# A nanobody against a primase C-terminal domain

The target is a primase C-terminal domain-containing protein from Enterobacteriaceae.

Target sequence: KKEVRKSIVAEGRNTALFDNLRFYAYSIIFKYQKNDDFCGFMSALEEEAENINDSFEDQLSFKEINHTIRSISSWVWGTFDSDTFSEIQSNRAKK

Starting nanobody, numbered sequentially rather than by an antibody scheme: EVQLVESGGGLVQAGGSLRLSCVASGIDVGKRLMAWYRQPPGNERDWVATIRIISTLYADSVKGRFTVSRDNAKNTLYLQMNSLEPEDTATYYCWDKRLDIWGQGTLVTVSS

Predicted starting complex, target first:
């Protein structure tokens, strides 16, 4: 019971971290990509992850957060393209 | 109650090495932004290093010589100090950012 409750609580916070951090990553990715500054992108994600974790009553372990940061940063950096983003914004403005 | 207890200080010759420990109770070091500070005799407390989620930041004066690490199983933060210089003589403190609490300190004396 106690281990199941702890797992459920940790899963909810991990989901909240993942969702909040990936949306944050989307909002800042092109700022860093235009200067080819992956290190700056990683640093910004680390800082935001710290802020998100601080908002929890019971914090996640830094090992769990580290895995989330690395997963999001790698995928977002590899998938997003500032030219593609500009095209998406331009198309949305035409509609 | 939350408590941080530093140990491992002592007298060491210049060029030597020393490992400091900060044993925590009431908090989990694997969930905390923590730092090492030092206070040289007759001076203000100076920042030494901060261990974060991924990165660890060091003062320029200790880069390449000092390393911070965690042992979550022992709930302990370490400061490995190599190539010690007399200027490293100080009382060393660990610090928890979230609660803004300090340990009692451990004295390191580096003789020339």
């Amino acid at each position: 019971k106690k281990e199941v409750r702890k797992s459920i609580v940790a899963e909810g916070r991990n989901t909240a971290l993942f969702d909040n951090l990936r949306f944050y990553a989307y909002s800042i990715i092109f700022k860093y990509q235009k200067n080819d500054d992956f290190c700056g992108f990683m640093s910004a994600l680390e800082e935001e992850a710290e802020n998100i974790n601080d908002s929890f009553e019971d914090q996640l372990s830094f090992k769990e957060i580290n895995h989330t940061i690395r997963s999001i940063s790698s995928w977002v950096w590899g998938t997003f393209d500032s030219d593609t983003f500009s095209e998406i914004q331009s198309n949305r403005a035409k509609k | 109650e939350v408590q941080l207890v530093e140990s491992g200080g002592g007298l060491v010759q210049a060029g030597g090495s020393l490992r400091l420990s900060c044993v925590a109770s009431g908090i989990d070091v694997g969930k905390r932004l923590m730092a090492w500070y030092r206070q040289p005799p007759g001076n203000e407390r100076d920042w030494v290093a901060t261990i974060r989620i991924i990165s660890t930041l060091y003062a320029d004066s200790v880069k390449g010589r000092f390393t911070v690490s965690r042992d979550n199983a022992k709930n302990t933060l370490y400061l490995q100090m190599n190539s010690l210089e007399p200027e490293d003589t100080a009382t060393y403190y660990c610090w928890d950012k979230r609660l803004d609490i300090w340990g009692q300190g451990t004295l390191v004396t580096v003789s020339s």

Every structure here is a computer model, and every effect on binding is predicted from those models rather than measured.

## CDR2 and its neighbours

Problem 1. Can the CDR2 variant S55T out-bind the starting design?

Solution. No, the prediction is a tie, so the starting nanobody remains the working design. Like serine, threonine hydrogen-bonds to the target's E46 through both backbone and side chain. Its extra methyl group adds contact with E46 but no evident benefit.

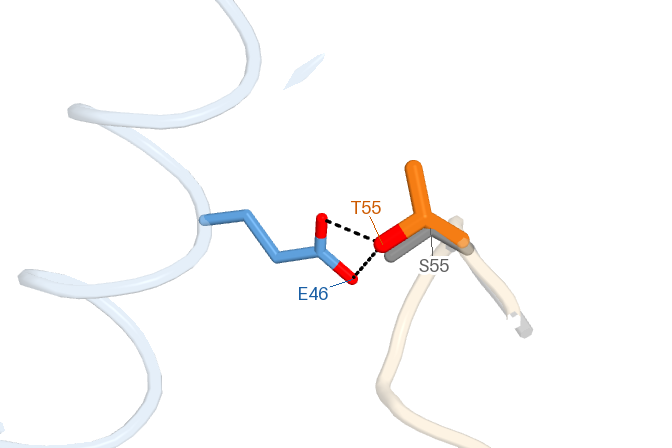
S55T beside target E46, with the old side chain gray, the new one orange and target residues blue. Only one of the repeated predictions is pictured each time, with dashes for its possible hydrogen bonds; only those that persist from model to model count as bonds in the text.

Problem 2. Does binding survive I53R in CDR2 intact?

Solution. No, predicted binding weakens sharply, and the swap is dropped. The binder's I53 nestles among target E46, A49, E50, F62, I65, N66 and I69. Arginine yields no reliable model of the complex, probably because a long, charged side chain suits this partly hydrophobic site poorly.

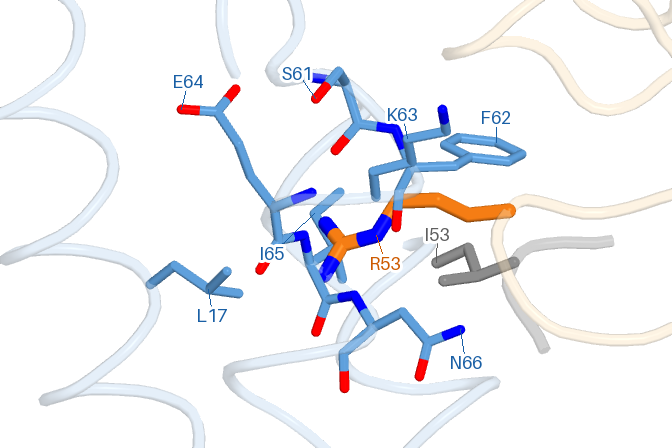
I53R laid onto the earlier pose, near target F62, I65 and N66.

Problem 3. Should you prioritize R52E+I53L, both in CDR2, when choosing binders to make?

Solution. No, set it aside; predicted binding falls steeply, with no dependable pose. The binder's R52 lies against target E46 and forms a salt bridge with E50, so glutamate would face like charges. Leucine also changes the shape at 53, and either swap could contribute.

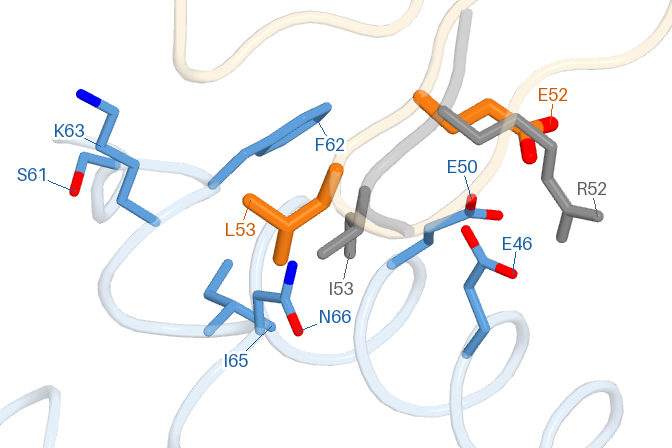
R52E+I53L laid onto the earlier pose, near target E46, E50 and F62.

Problem 4. Is G30N+R52M, spanning CDR1 and CDR2, a stronger or weaker binder than the working design?

Solution. Far weaker by prediction, and its placement is uncertain. The binder's G30 makes a backbone hydrogen bond with target F62, which a side chain might disturb, while methionine cannot form the salt bridge with E50. The two effects cannot be separated.

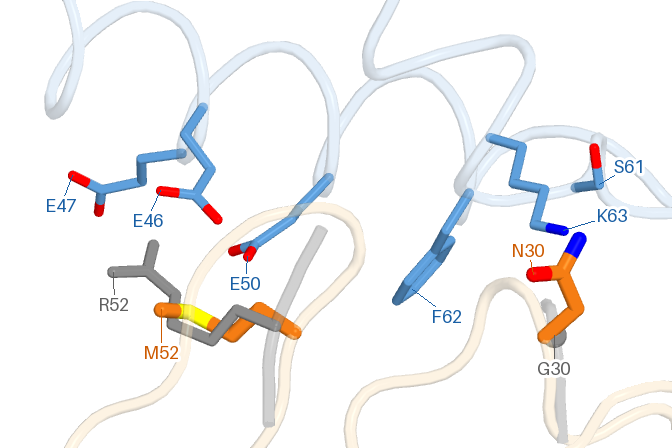
G30N+R52M laid onto the earlier pose, near target E46, E50 and F62.

Problem 5. Can R52H out-bind the working design?

Solution. No, it is predicted to fall far short, with no trustworthy pose. This round isolates binder position 52. Histidine is shorter than arginine and mostly neutral, so it probably cannot replace the salt bridge to target E50.

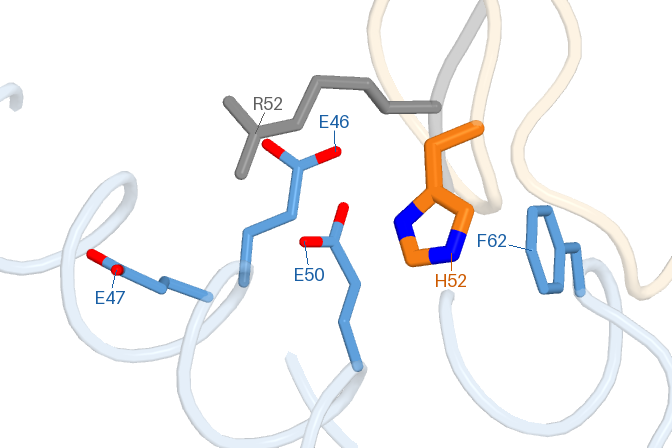
R52H laid onto the earlier pose, near target E46, E47 and E50.

Problem 6. Does binding survive L33T+S55H, in CDR1 and CDR2, intact?

Solution. Yes, and it is predicted to improve, making this the working design. Binder position 33 trades leucine's contact with target F62 for a hydrogen bond to E50. H55 keeps both hydrogen bonds to E46 and reaches M42 and S43 along the same helix. Neither swap can take sole credit.

Elsewhere, the binder's R52 and K97 gain salt bridges to E46 and E50 respectively, and the I53 backbone bonds to N66. Some contacts go, including binder K31's salt bridge to D58.

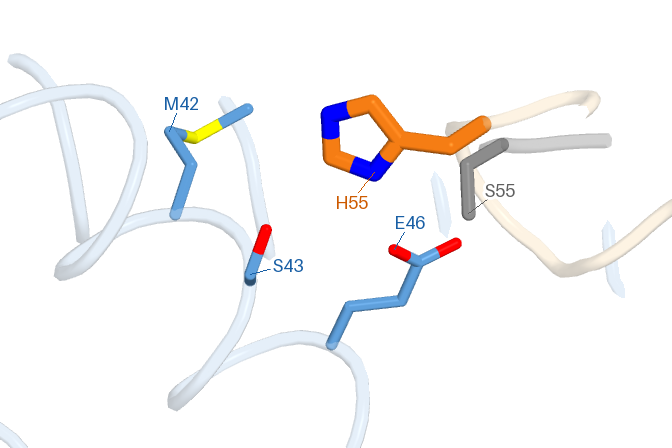
S55H beside target M42, S43 and E46.

## CDR3 and the charged contacts

Problem 7. Should you prioritize R52K+K97H, in CDR2 and CDR3?

Solution. No, predicted binding falls, and the pair is dropped. The binder's K52 preserves the salt bridge to target E46, but H97 only grazes E50, where lysine formed a salt bridge. That loss is a plausible cause, though K52 may share the cost.

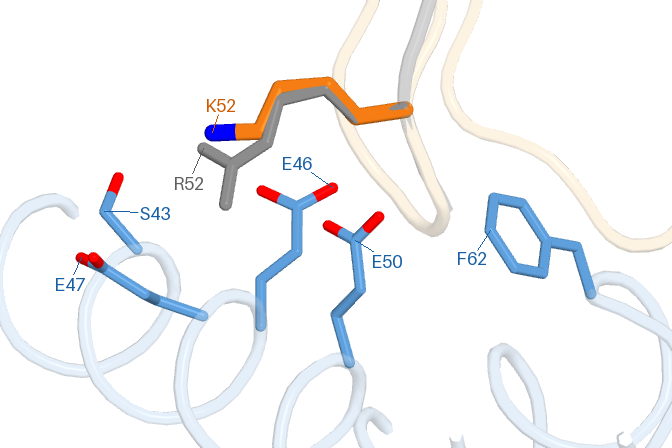
R52K near target E46, E47 and E50.

Problem 8. Which better describes the CDR3 variant R98Y, stronger or weaker than the working design?

Solution. Much weaker, according to the prediction. The binder's R98 hydrogen-bonds to Q59 in a target loop, whereas tyrosine merely rests against D54. Losing both that bond and a positive charge near an acidic surface may explain the drop.

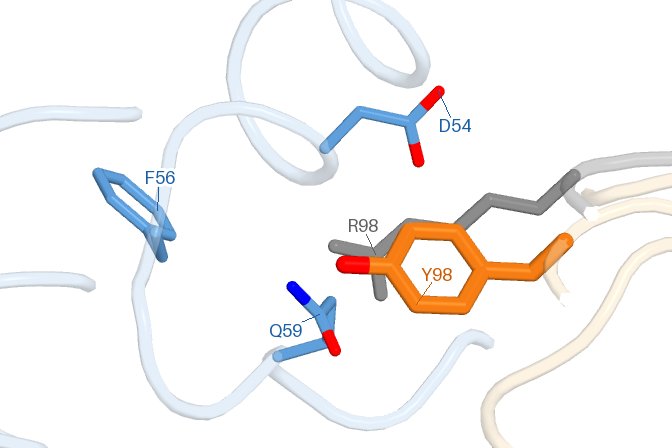
R98Y near target D54, F56 and Q59.

Problem 9. Can K31R+R52S, in CDR1 and CDR2, out-bind the working design?

Solution. No, it is expected to bind far less well, and no convincing complex emerges. The binder's K31 runs along target Q59, L60 and S61, bonding to the Q59 backbone. Arginine keeps that charge, but serine at 52 cannot form the salt bridge to E46, making it the likelier, though unproven, cause.

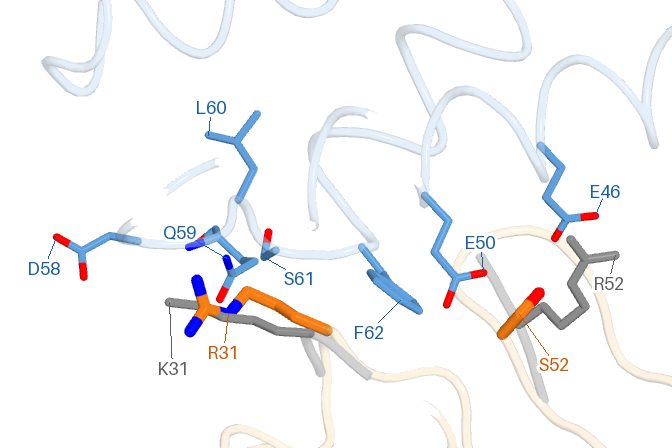
K31R+R52S laid onto the earlier pose, near target E46, E50 and D58 through F62.

## The M42 helix and the S61 loop

Problem 10. Does binding survive H55F in CDR2 intact?

Solution. Yes, predicted binding improves, and F55 joins the working design. Phenylalanine gives up histidine's side-chain hydrogen bond to target E46 but keeps the backbone bond and the contacts with M42, S43 and E46. A nonpolar ring beside methionine seems to be worth more than the lost bond.

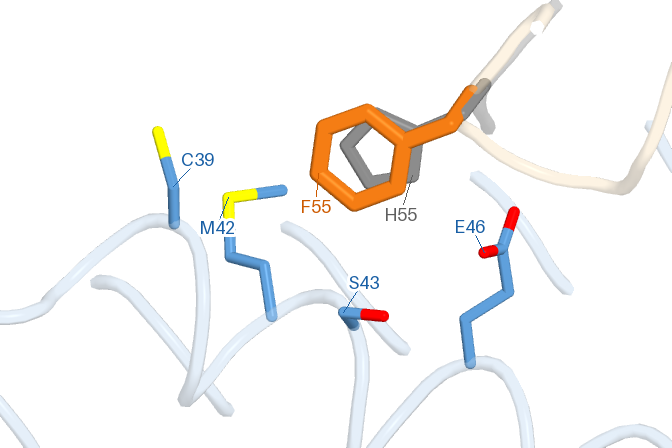
H55F near target C39, M42, S43 and E46.

Problem 11. Should you prioritize K31Q+K97R, in CDR1 and CDR3?

Solution. Yes, predicted binding rises, and both swaps enter the working design. Binder position 31 gives up its contacts with target D58, Q59 and L60, stays against S61 and bonds to the F62 backbone, while binder G30 loses its own bond there. R97 forms salt bridges with both E50 and D54 and a hydrogen bond with N51, where lysine bridged only to E50.

Arginine's broad charged tip suits such a cluster, but the swaps are not tested apart. The binder's R52 also gains contact with E47, and F55 with C39.

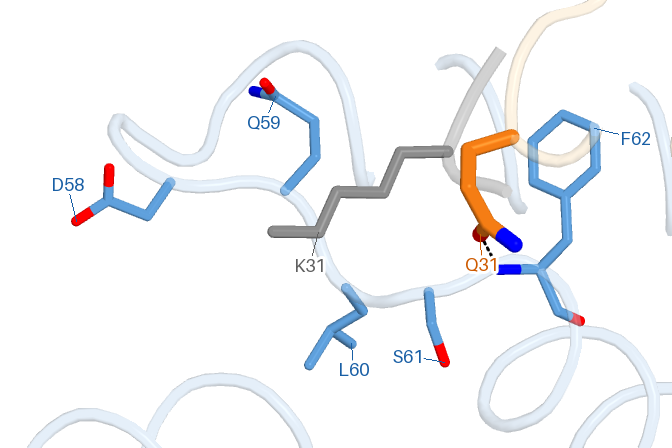
K31Q beside the target stretch from D58 to F62.

Problem 12. Is F55L a stronger or weaker binder than the working design?

Solution. A weaker one, the models suggest, so F55 stays. Leucine still touches target M42, S43 and E46 but no longer reaches C39. Being hydrophobic is apparently not enough here, and the ring's size or flatness may matter.

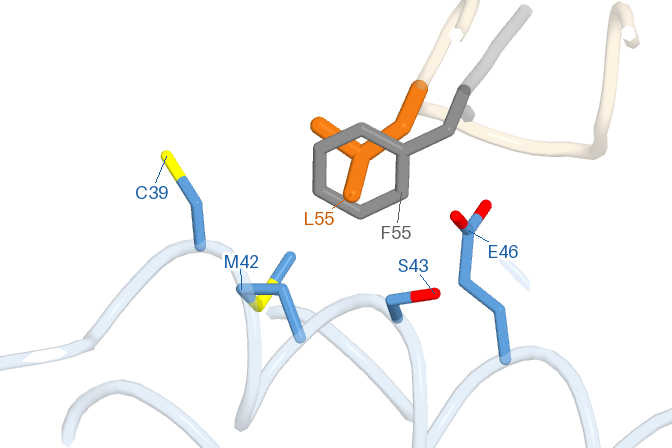
F55L near target C39, M42, S43 and E46.

Problem 13. Can Q31K+F55S, which restores two starting residues, out-bind the working design?

Solution. No, it is predicted to fall well short. The binder's K31 recovers its bonds to target D58 and Q59, and S55 its side-chain bond to E46. However, the ring's contacts with C39, M42 and S43 vanish, as do Q31's bond to F62 and R97's to N51. The restored polar contacts apparently do not cover these losses.

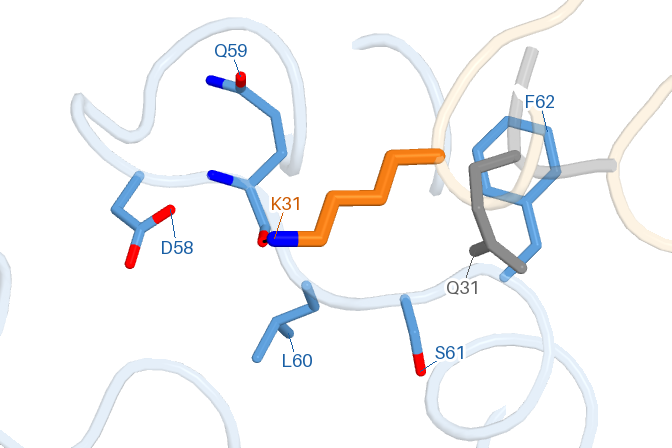
Q31K beside the target stretch from D58 to F62.

## Around E50 and F62

Problem 14. Does binding survive R52I+R97G intact?

Solution. No, predicted binding drops heavily, and the binder cannot be placed reliably. Both of these binder arginines form salt bridges with target E50, and R97 also holds D54 and N51. Isoleucine and glycine can supply none of those bonds, which probably leaves the acidic helix short of partners.

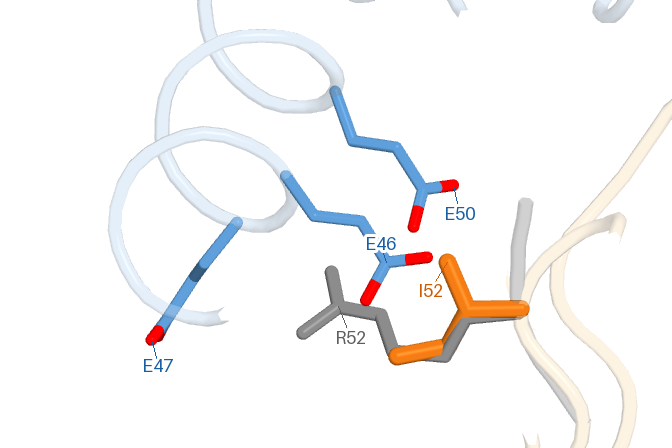
R52I laid onto the earlier pose, near target E46, E47 and E50.

Problem 15. Should you prioritize Q31V in CDR1?

Solution. No, predicted binding falls a long way, with no credible pose. The binder's Q31 touches target S61 and hydrogen-bonds to the F62 backbone. Valine is short, branched and nonpolar, so it likely cannot engage this backbone as glutamine or lysine does.

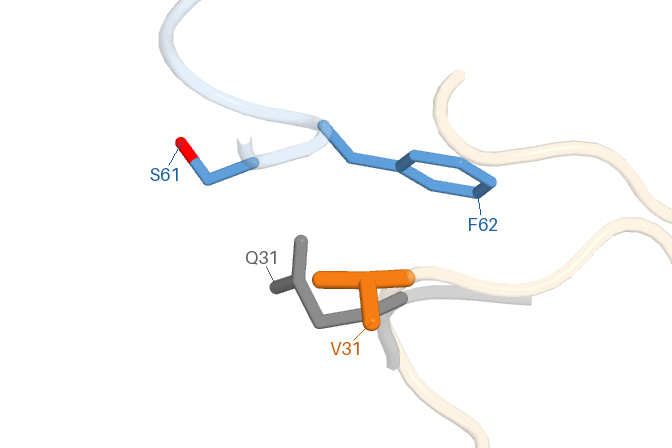
Q31V laid onto the earlier pose, near target S61 and F62.

Problem 16. Which better describes T33H+F55S, stronger or weaker than the working design?

Solution. Far weaker in the prediction, and the binding arrangement is unresolved. Bulkier histidine may disrupt binder T33's hydrogen bond to target E50, while serine removes the ring lying against C39, M42 and S43. Their separate costs are unknown.

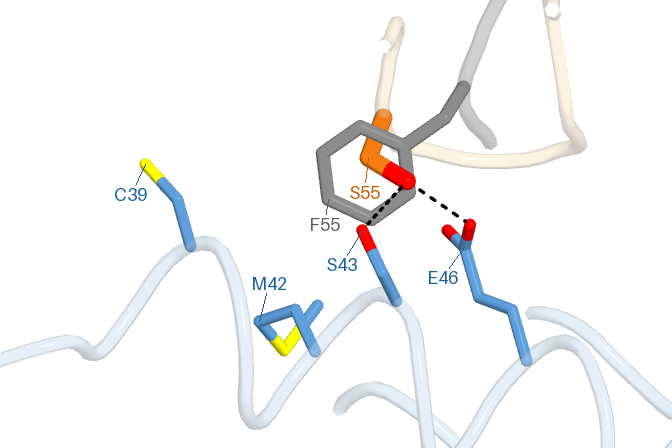
F55S near target C39, M42, S43 and E46.

Problem 17. Can G30W+I53Y out-bind the working design?

Solution. No, it is predicted to trail by a wide margin and finds no well-supported pose. The binder's G30 only brushes target F62, while I53 sits among E46, E50, F62, I65 and N66. Two large rings may crowd this region, though either alone could be responsible.

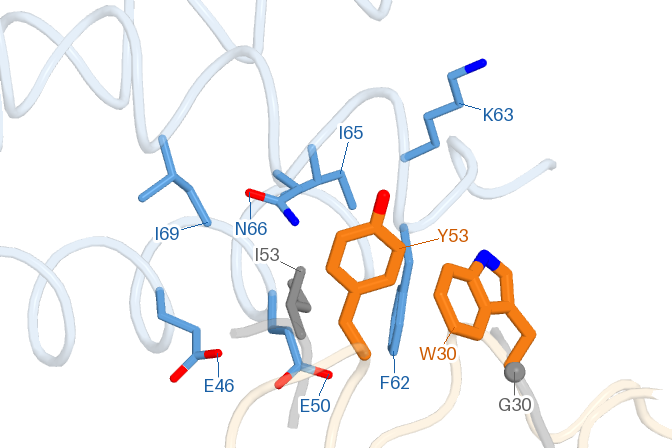
G30W+I53Y laid onto the earlier pose, near target E46, F62, I65 and N66.

Problem 18. Does binding survive I53F+F55L intact?

Solution. No, predicted binding weakens greatly. The binder's F53 keeps most of isoleucine's neighbours, exchanging target N66 for I69, and L55 again misses C39. Binder Q31 also loses S61, and R98 its bond to Q59. Since F55L alone costs less, the ring at 53 probably adds to the loss, perhaps by shifting the binder.

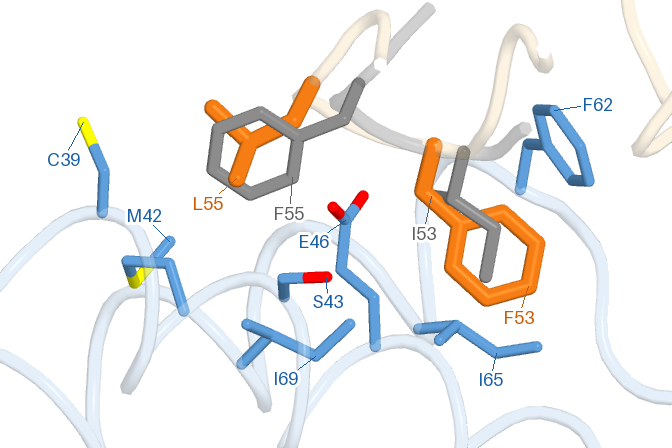
I53F+F55L near target C39, M42, E46, F62, I65 and I69.

## What this target wants

The best design comes from round 11. It carries K31Q+L33T+S55F+K97R and is predicted to bind far better than the start, with a confidently modelled interface.

Final sequence: EVQLVESGGGLVQAGGSLRLSCVASGIDVGQRTMAWYRQPPGNERDWVATIRIIFTLYADSVKGRFTVSRDNAKNTLYLQMNSLEPEDTATYYCWDRRLDIWGQGTLVTVSS

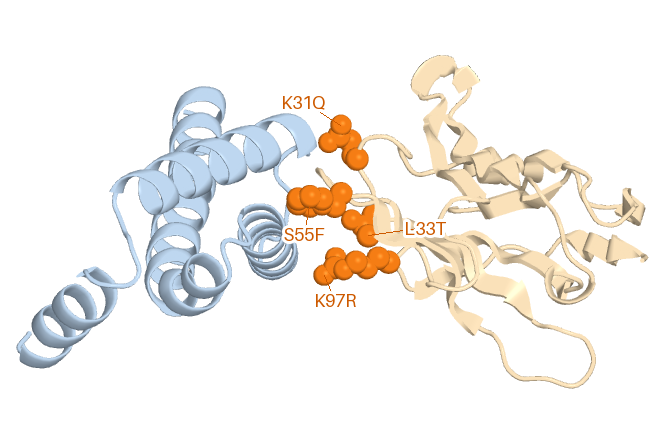
The final complex, with the target pale blue, the binder pale orange and side chains that differ from the start as orange spheres.

The predictions favor positive charge facing the target's acidic helix. Binder R52 meets E46, E47 and E50, and R97 spans E50, N51 and D54. A small polar T33 adds a hydrogen bond to E50, although T33 and R97 each arrive with a partner swap.

In CDR2, they favor isoleucine at 53 against target F62 and I65, and phenylalanine at 55 against C39, M42 and S43. The backbones of binder positions 53 to 55 all bond to E46, and the unvaried I54 touches N66, I69 and R70. Toward the target's loop, they favor long hydrogen-bonding side chains, with Q31 reaching the F62 backbone and R98 reaching Q59.

The predictions argue against removing the arginines, enlarging or charging position 53, shrinking F55, or placing valine at 31. Replacements for G30 fare poorly too, but only in pairs, so keeping glycine there is a precaution.